# Reading a minibinder interface on glutaredoxin, swap by swap

The surface this binder covered on glutaredoxin, a small redox protein from an Acidobacteriota bacterium, combined loops and neighboring helices. It offered exposed aromatic rings, a proline, a lysine and arginine pair, and an aspartate.

Target: MSSELKQQVEDLIVNNPVHVFMKGTPEWPQCGFSKATCDALRSIDVQFTATNVLEDLDDYRATLLDVAAWPTIPQVFIGGDFVGGCDIVLEMLRNGELEEKIGALTEE

Starting binder, 81 residues: NNEEKLERIARLLKKGKDEEAVYKLADFVEDLWFDELISNREIRIRVFRLLRALEMVAKRFGDKEIAFVVSNIERDMYFIQ

All structures and binding outcomes here came from computation, not experiment. Each mutant was built on the best design so far, the incumbent, and compared with it. Swapped residues always belong to the binder.

## 1. E65->I + R75->M

Both positions sat in binder helix 5. E65 grazed target L65, while R75 formed a salt bridge with target D87 and leaned on I88. Carrying these swaps, the binder was probably much weaker than the starting design, which stayed the incumbent.

The model could not place it reliably. Methionine cannot form a salt bridge, a plausible cost, although neither swap was tested alone.

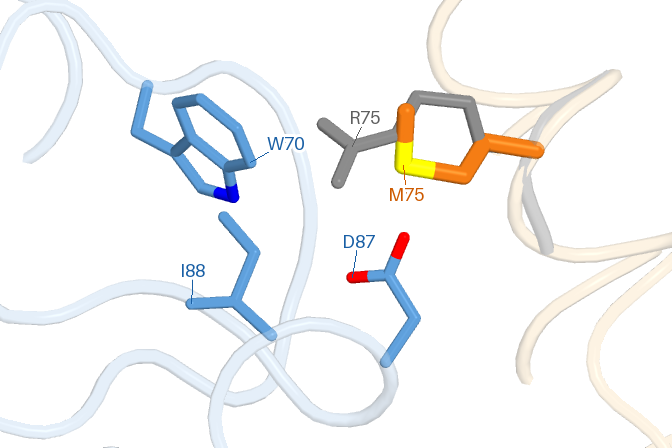
R75->M laid onto the earlier pose near target W70, D87 and I88, with the old side chain gray, the new one orange and target residues blue. Throughout, dashed lines are the polar contacts of just the one model drawn; the text counts only contacts that most of the models share.

## 2. A26->V + F68->L

A26, in helix 2, brushed target R61 and T72; F68, in helix 5, lay against target W70 and P71. For this pair, predicted binding improved, and the mutant became the incumbent.

V26 remained a marginal contact, and L68 kept only P71. Binder N72 gained target T72, but other contacts went, including binder D27's salt bridge to target K23. Leucine may have fitted more comfortably, though the contacts gave no clear explanation.

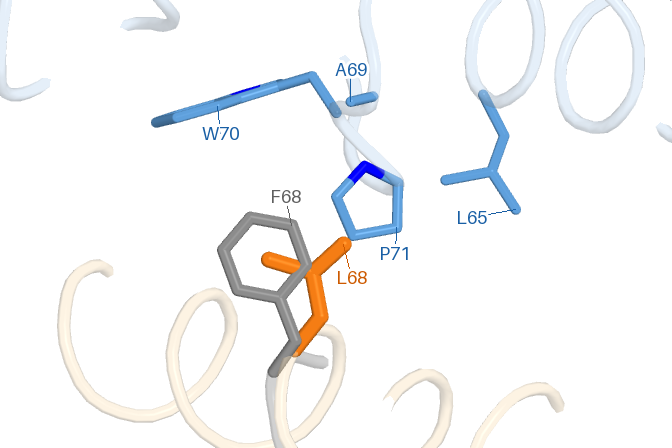
F68->L beside target L65, A69, W70 and P71.

## 3. Y23->L + V29->S + N72->E + R75->K

In helix 2, Y23 rested on target R61 and V29 on target F33. N72 touched target W70, P71 and T72, hydrogen-bonding to the last, and R75 paired with target D87. Per the model, these swaps probably lowered affinity sharply, and they were dropped.

No dependable pose emerged. Shrinking two packing residues and putting a charge against a largely nonpolar loop could each have hurt.

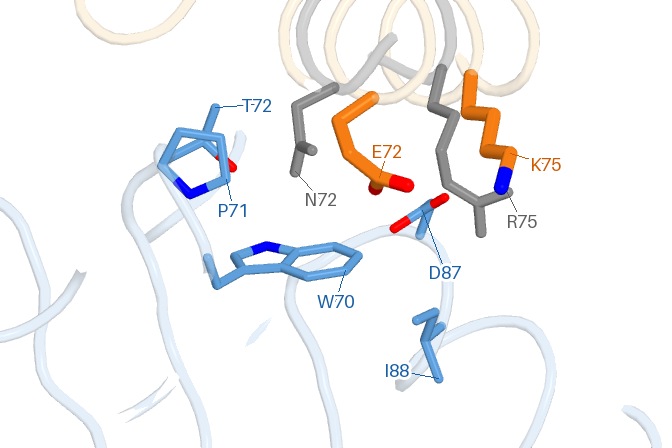
N72->E + R75->K near target W70, P71, T72, D87 and I88.

## 4. V26->F + L32->R

V26 lightly touched target R61 and T72, and the loop residue L32 skimmed target G32. With both swaps, the binder was probably far weaker than the incumbent, which stayed.

Its placement became uncertain. A light contact need not mean spare room, and phenylalanine may have crowded the interface, though the arginine could also have been responsible.

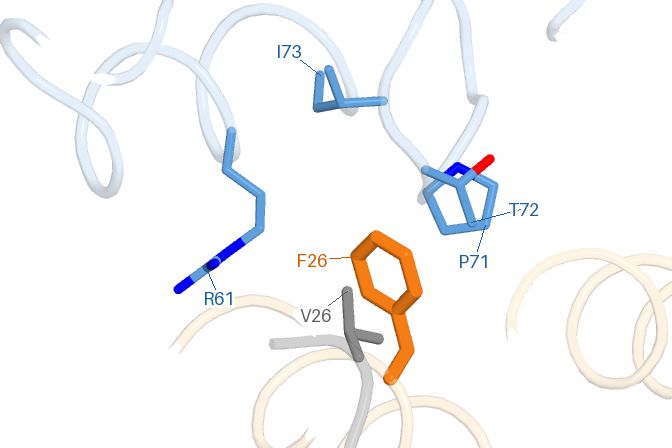
V26->F near target R61, P71, T72 and I73.

## 5. D31->Q

D31, in helix 2, made a salt bridge with target K23. Here predicted binding worsened greatly, and aspartate was kept.

This swap alone left the model without a trustworthy pose. Glutamine is longer and neutral, suggesting that the charge next to K23 mattered.

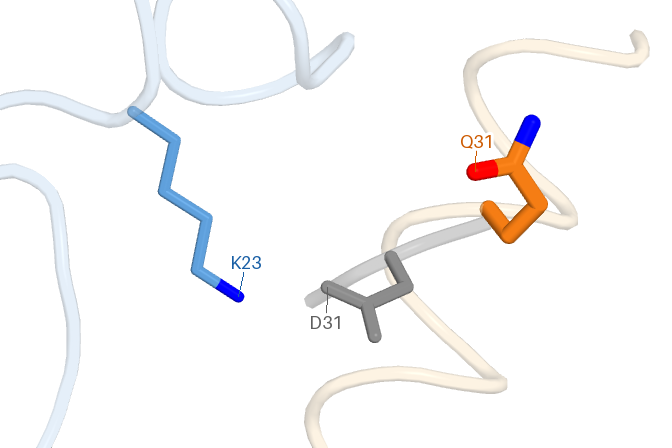
D31->Q beside target K23.

## 6. E74->R

E74, in helix 5, had no persistent contact with the target. Per the model, the swap probably boosted affinity substantially, making this the new incumbent.

R74 made no lasting contact either, but binder D27 regained its salt bridge to target K23. The charge reversal may have acted indirectly, through the binder's conformation or overall electrostatics; the contacts did not settle it.

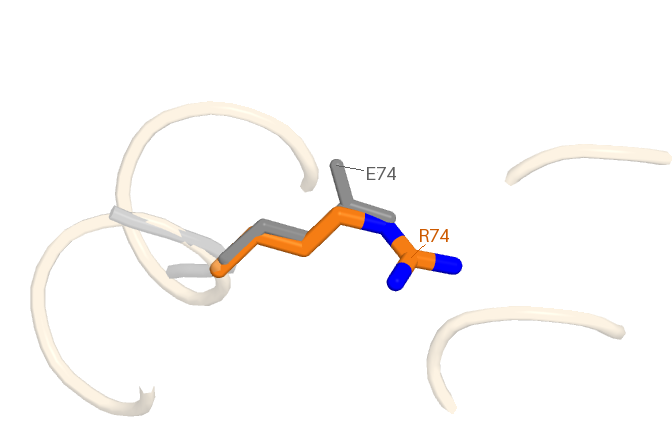
E74->R, with no target residue close enough to be drawn.

## 7. F34->M

F34, in helix 3, nestled against target G32, F33 and A36. Carrying methionine, the binder was probably much weaker than the incumbent, so F34 stayed.

M34 reached G32 and F33 but not A36. Hydrophobicity alone was apparently insufficient: a flat, rigid ring likely covered this patch better than a flexible chain.

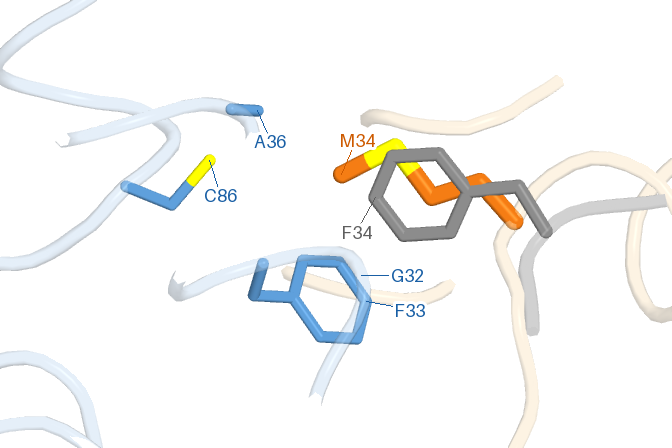
F34->M against target G32, F33, A36 and C86.

## 8. L13->V + Y23->W + W33->P + N72->A

L13, in helix 1, was away from the interface, and Y23 lay on target R61. The loop residue W33 touched target Q30, C31, G32 and K35. N72 sat against target W70, P71 and T72, hydrogen-bonding to W70 and T72. For this set, predicted binding improved, and all four were carried forward.

W23 spread across target R61, L65 and P71. A72 kept its packing without the hydrogen bonds, while V13 and P33 made no steady contact. The larger ring at 23 may have helped, but no swap could be credited individually. Evidently W33's contacts and N72's hydrogen bonds were dispensable in this combination.

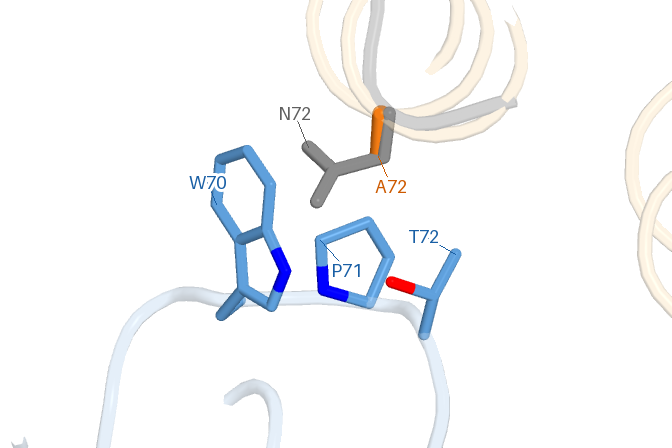
N72->A beside target W70, P71 and T72.

## 9. A72->P

A72 fitted against target W70, P71 and T72. Per the model, proline probably lowered affinity steeply, and it was discarded.

P72 touched the same residues, but binder L68 and R75 lost target W70, and binder D76 approached the like-charged target D87. Proline lacks the backbone NH that a helix needs, so it likely distorted helix 5.

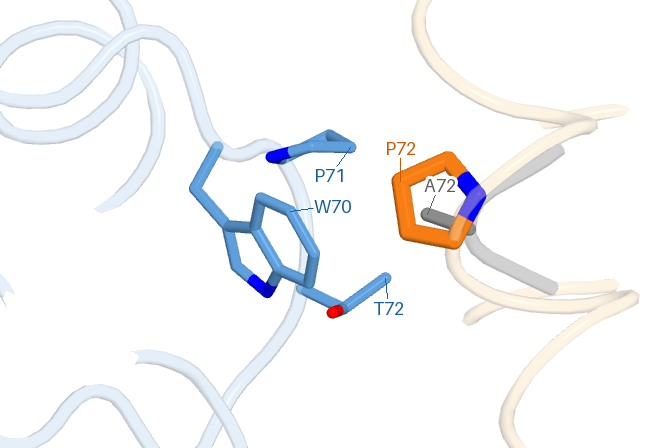
A72->P beside target W70, P71 and T72.

## 10. F34->S + E65->S

F34 covered target G32 and F33, while E65 only just reached target L65. With two serines, the binder was probably far weaker than the incumbent, which remained.

S34 kept only G32, and S65 made no steady contact. Binder E30 and L37 picked up target F33, apparently without compensating. Given the methionine result, the missing ring was the likelier cause.

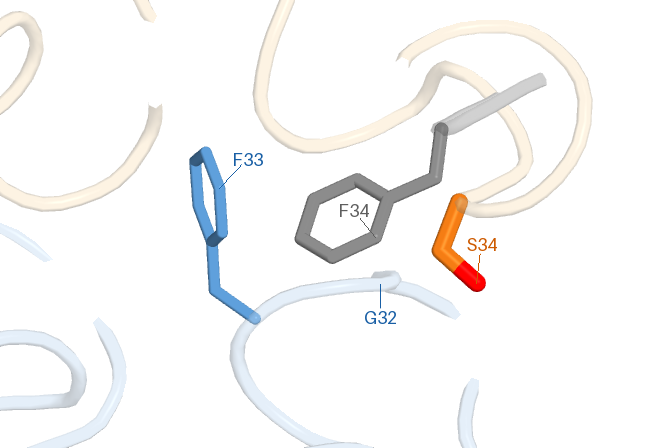
F34->S near target G32 and F33.

## 11. E30->Q + F34->Y

E30, in helix 2, formed salt bridges with target K23 and R61 and hydrogen-bonded to the backbone of target I73. F34 lay over target G32 and F33. For this pair, predicted binding worsened markedly, and neither swap was kept.

Q30 held the backbone bond and hydrogen-bonded to K23, but both salt bridges were gone. Y34 retained the ring's contacts. Lost charge seemed the simpler explanation, although tyrosine's hydroxyl might also have fitted poorly.

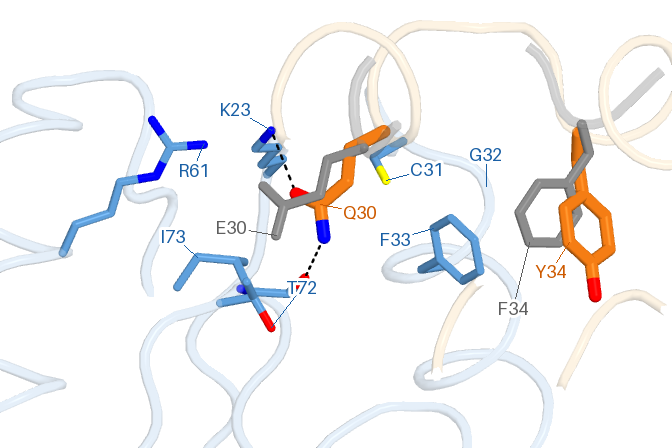
E30->Q + F34->Y among target K23, G32, F33, R61 and I73.

## 12. L68->W

L68 rested against target W70 and P71. Per the model, tryptophan probably cut affinity severely, so leucine stayed.

W68 added target L65 and A69, while binder D76 moved close to target D87. The bulky ring may have nudged helix 5 out of position, showing why more contact need not mean a better fit.

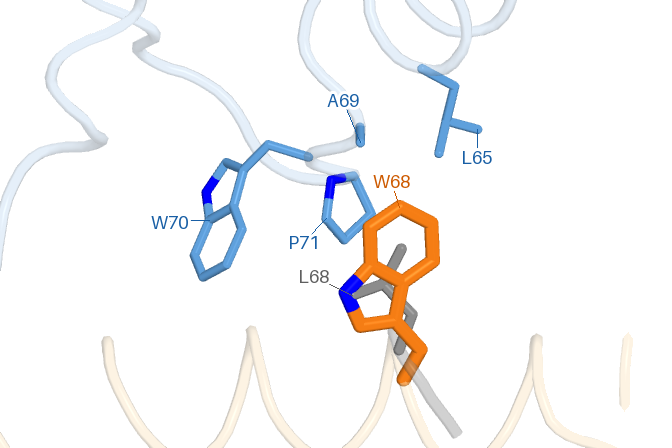
L68->W against target L65, A69, W70 and P71.

## 13. W23->M + R75->Y

W23 spanned target R61, L65 and P71. R75 touched target W70 and I88 and paired with D87. Carrying these swaps, the binder was probably much weaker than the incumbent, and it was set aside.

The model found no convincing placement. Losing either the broad ring or the positive charge could have accounted for that.

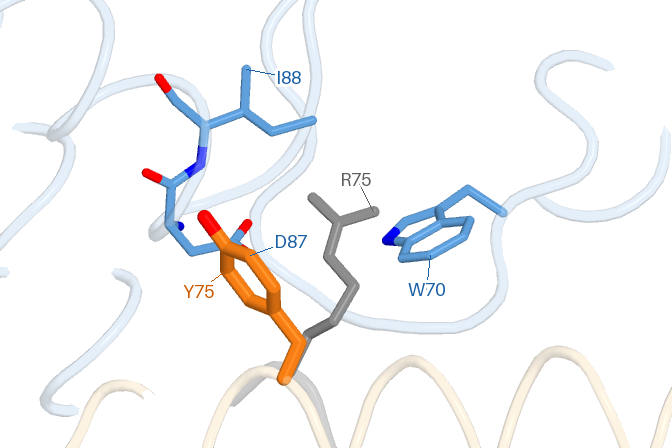
R75->Y laid onto the earlier pose near target W70, D87 and I88.

## 14. D27->E + E30->G + D31->N + I80->K

D27, E30 and D31 all formed salt bridges with target K23, the first two also with target R61. I80, in helix 5, touched target F33. Here predicted binding worsened drastically, leaving the incumbent in place.

The pose could not be resolved. Two acidic groups had vanished, glycine may have loosened helix 2, and lysine replaced a hydrophobic contact, so several causes were plausible.

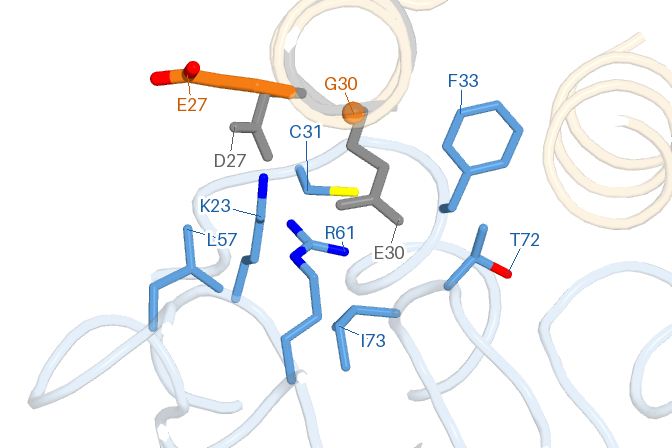
E30->G + D27->E laid onto the earlier pose near target K23, R61, T72 and I73.

## 15. L68->F

This swap restored the starting residue where L68 met target W70 and P71. Per the model, it probably reduced affinity greatly, and leucine was retained.

F68 added target A69, but binder V26 and A72 lost target T72. Together with the tryptophan result, this suggested that aromatic bulk here disturbed neighboring packing.

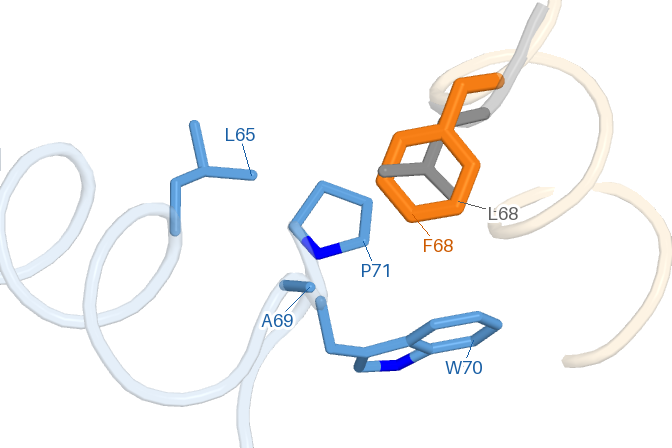
L68->F against target L65, A69, W70 and P71.

## 16. D27->W + E30->Q + F34->Q + R75->F

D27 and E30 paired with target K23 and R61, F34 covered target G32 and F33, and R75 paired with target D87. With these swaps, the binder was probably far weaker than the incumbent, which stood.

No reliable pose remained. Charge pairing and ring packing were removed together, so their shares could not be separated.

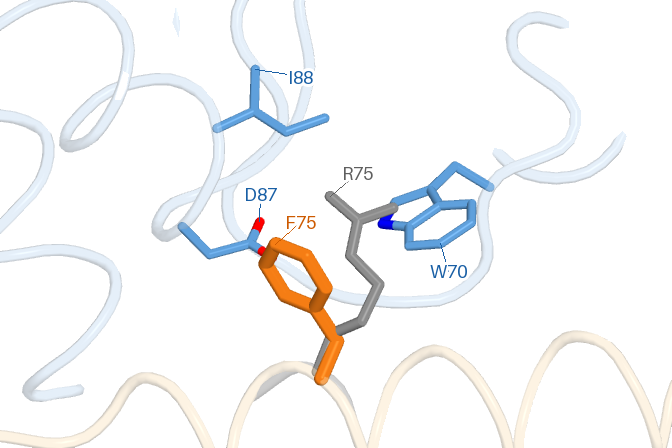
R75->F laid onto the earlier pose near target W70, D87 and I88.

## 17. D76->H + F79->V

In helix 5, D76 touched target F33, and F79 lay against target F33, C86, D87 and L90. For this pair, predicted binding improved, and the mutant became the incumbent.

H76 kept F33, added target T72 and hydrogen-bonded to the backbone of target I73. V79 gave up L90. Replacing an acid near D87 with a hydrogen-bonding ring may have helped, though the swaps were only tested together.

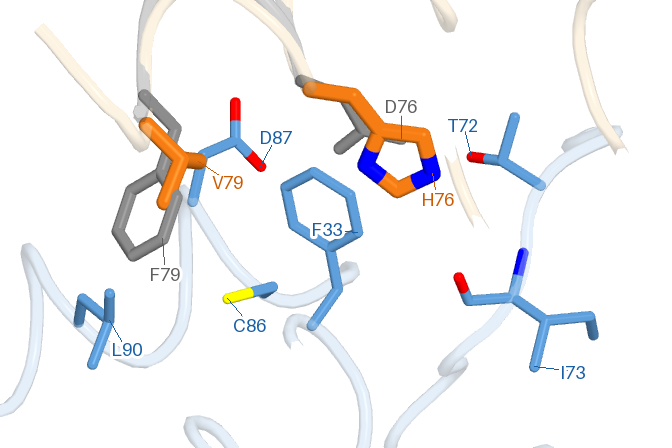
D76->H + F79->V among target F33, T72, I73, C86, D87 and L90.

## What this target wants from a binder

Mutant 17 was the best overall, with a confidently modelled interface and far better predicted binding than the start.

Final binder: NNEEKLERIARLVKKGKDEEAVWKLVDFVEDLPFDELISNREIRIRVFRLLRALEMVAKRFGDKEIALVVSAIRRHMYVIQ

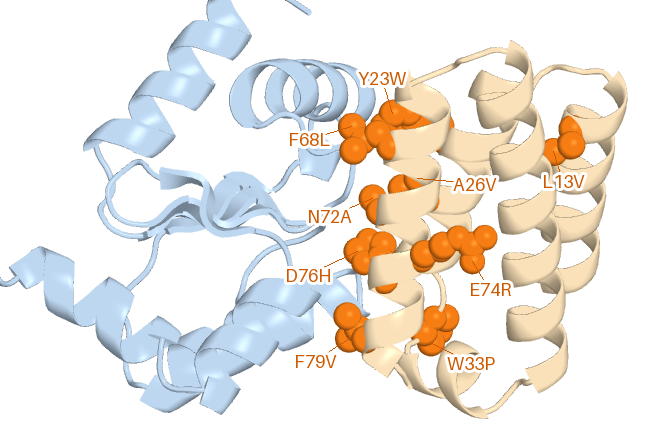
The final complex, with the target pale blue, the binder pale orange and side chains that differ from the start as orange spheres.

The predictions favored acidic binder residues D27, E30 and D31 facing target K23 and R61, with D31 supported by a single swap. They favored phenylalanine at binder 34 over target G32 and F33, with binder V29, V79 and I80 also touching F33. Along target W70, P71 and T72, they favored compact nonpolar side chains: binder V26, L68, V69 and A72.

Binder W23 against target R61, R75 against target D87 and H76 at the target I73 backbone completed the interface, although none was tested alone. Binder R74 was strongly favored despite making no steady contact.

The predictions argued against neutralizing the acidic cluster, replacing F34, putting aromatics at 68 or placing proline at 72. Every mutant that replaced R75 also lost a reliable pose, so arginine there looked worth keeping.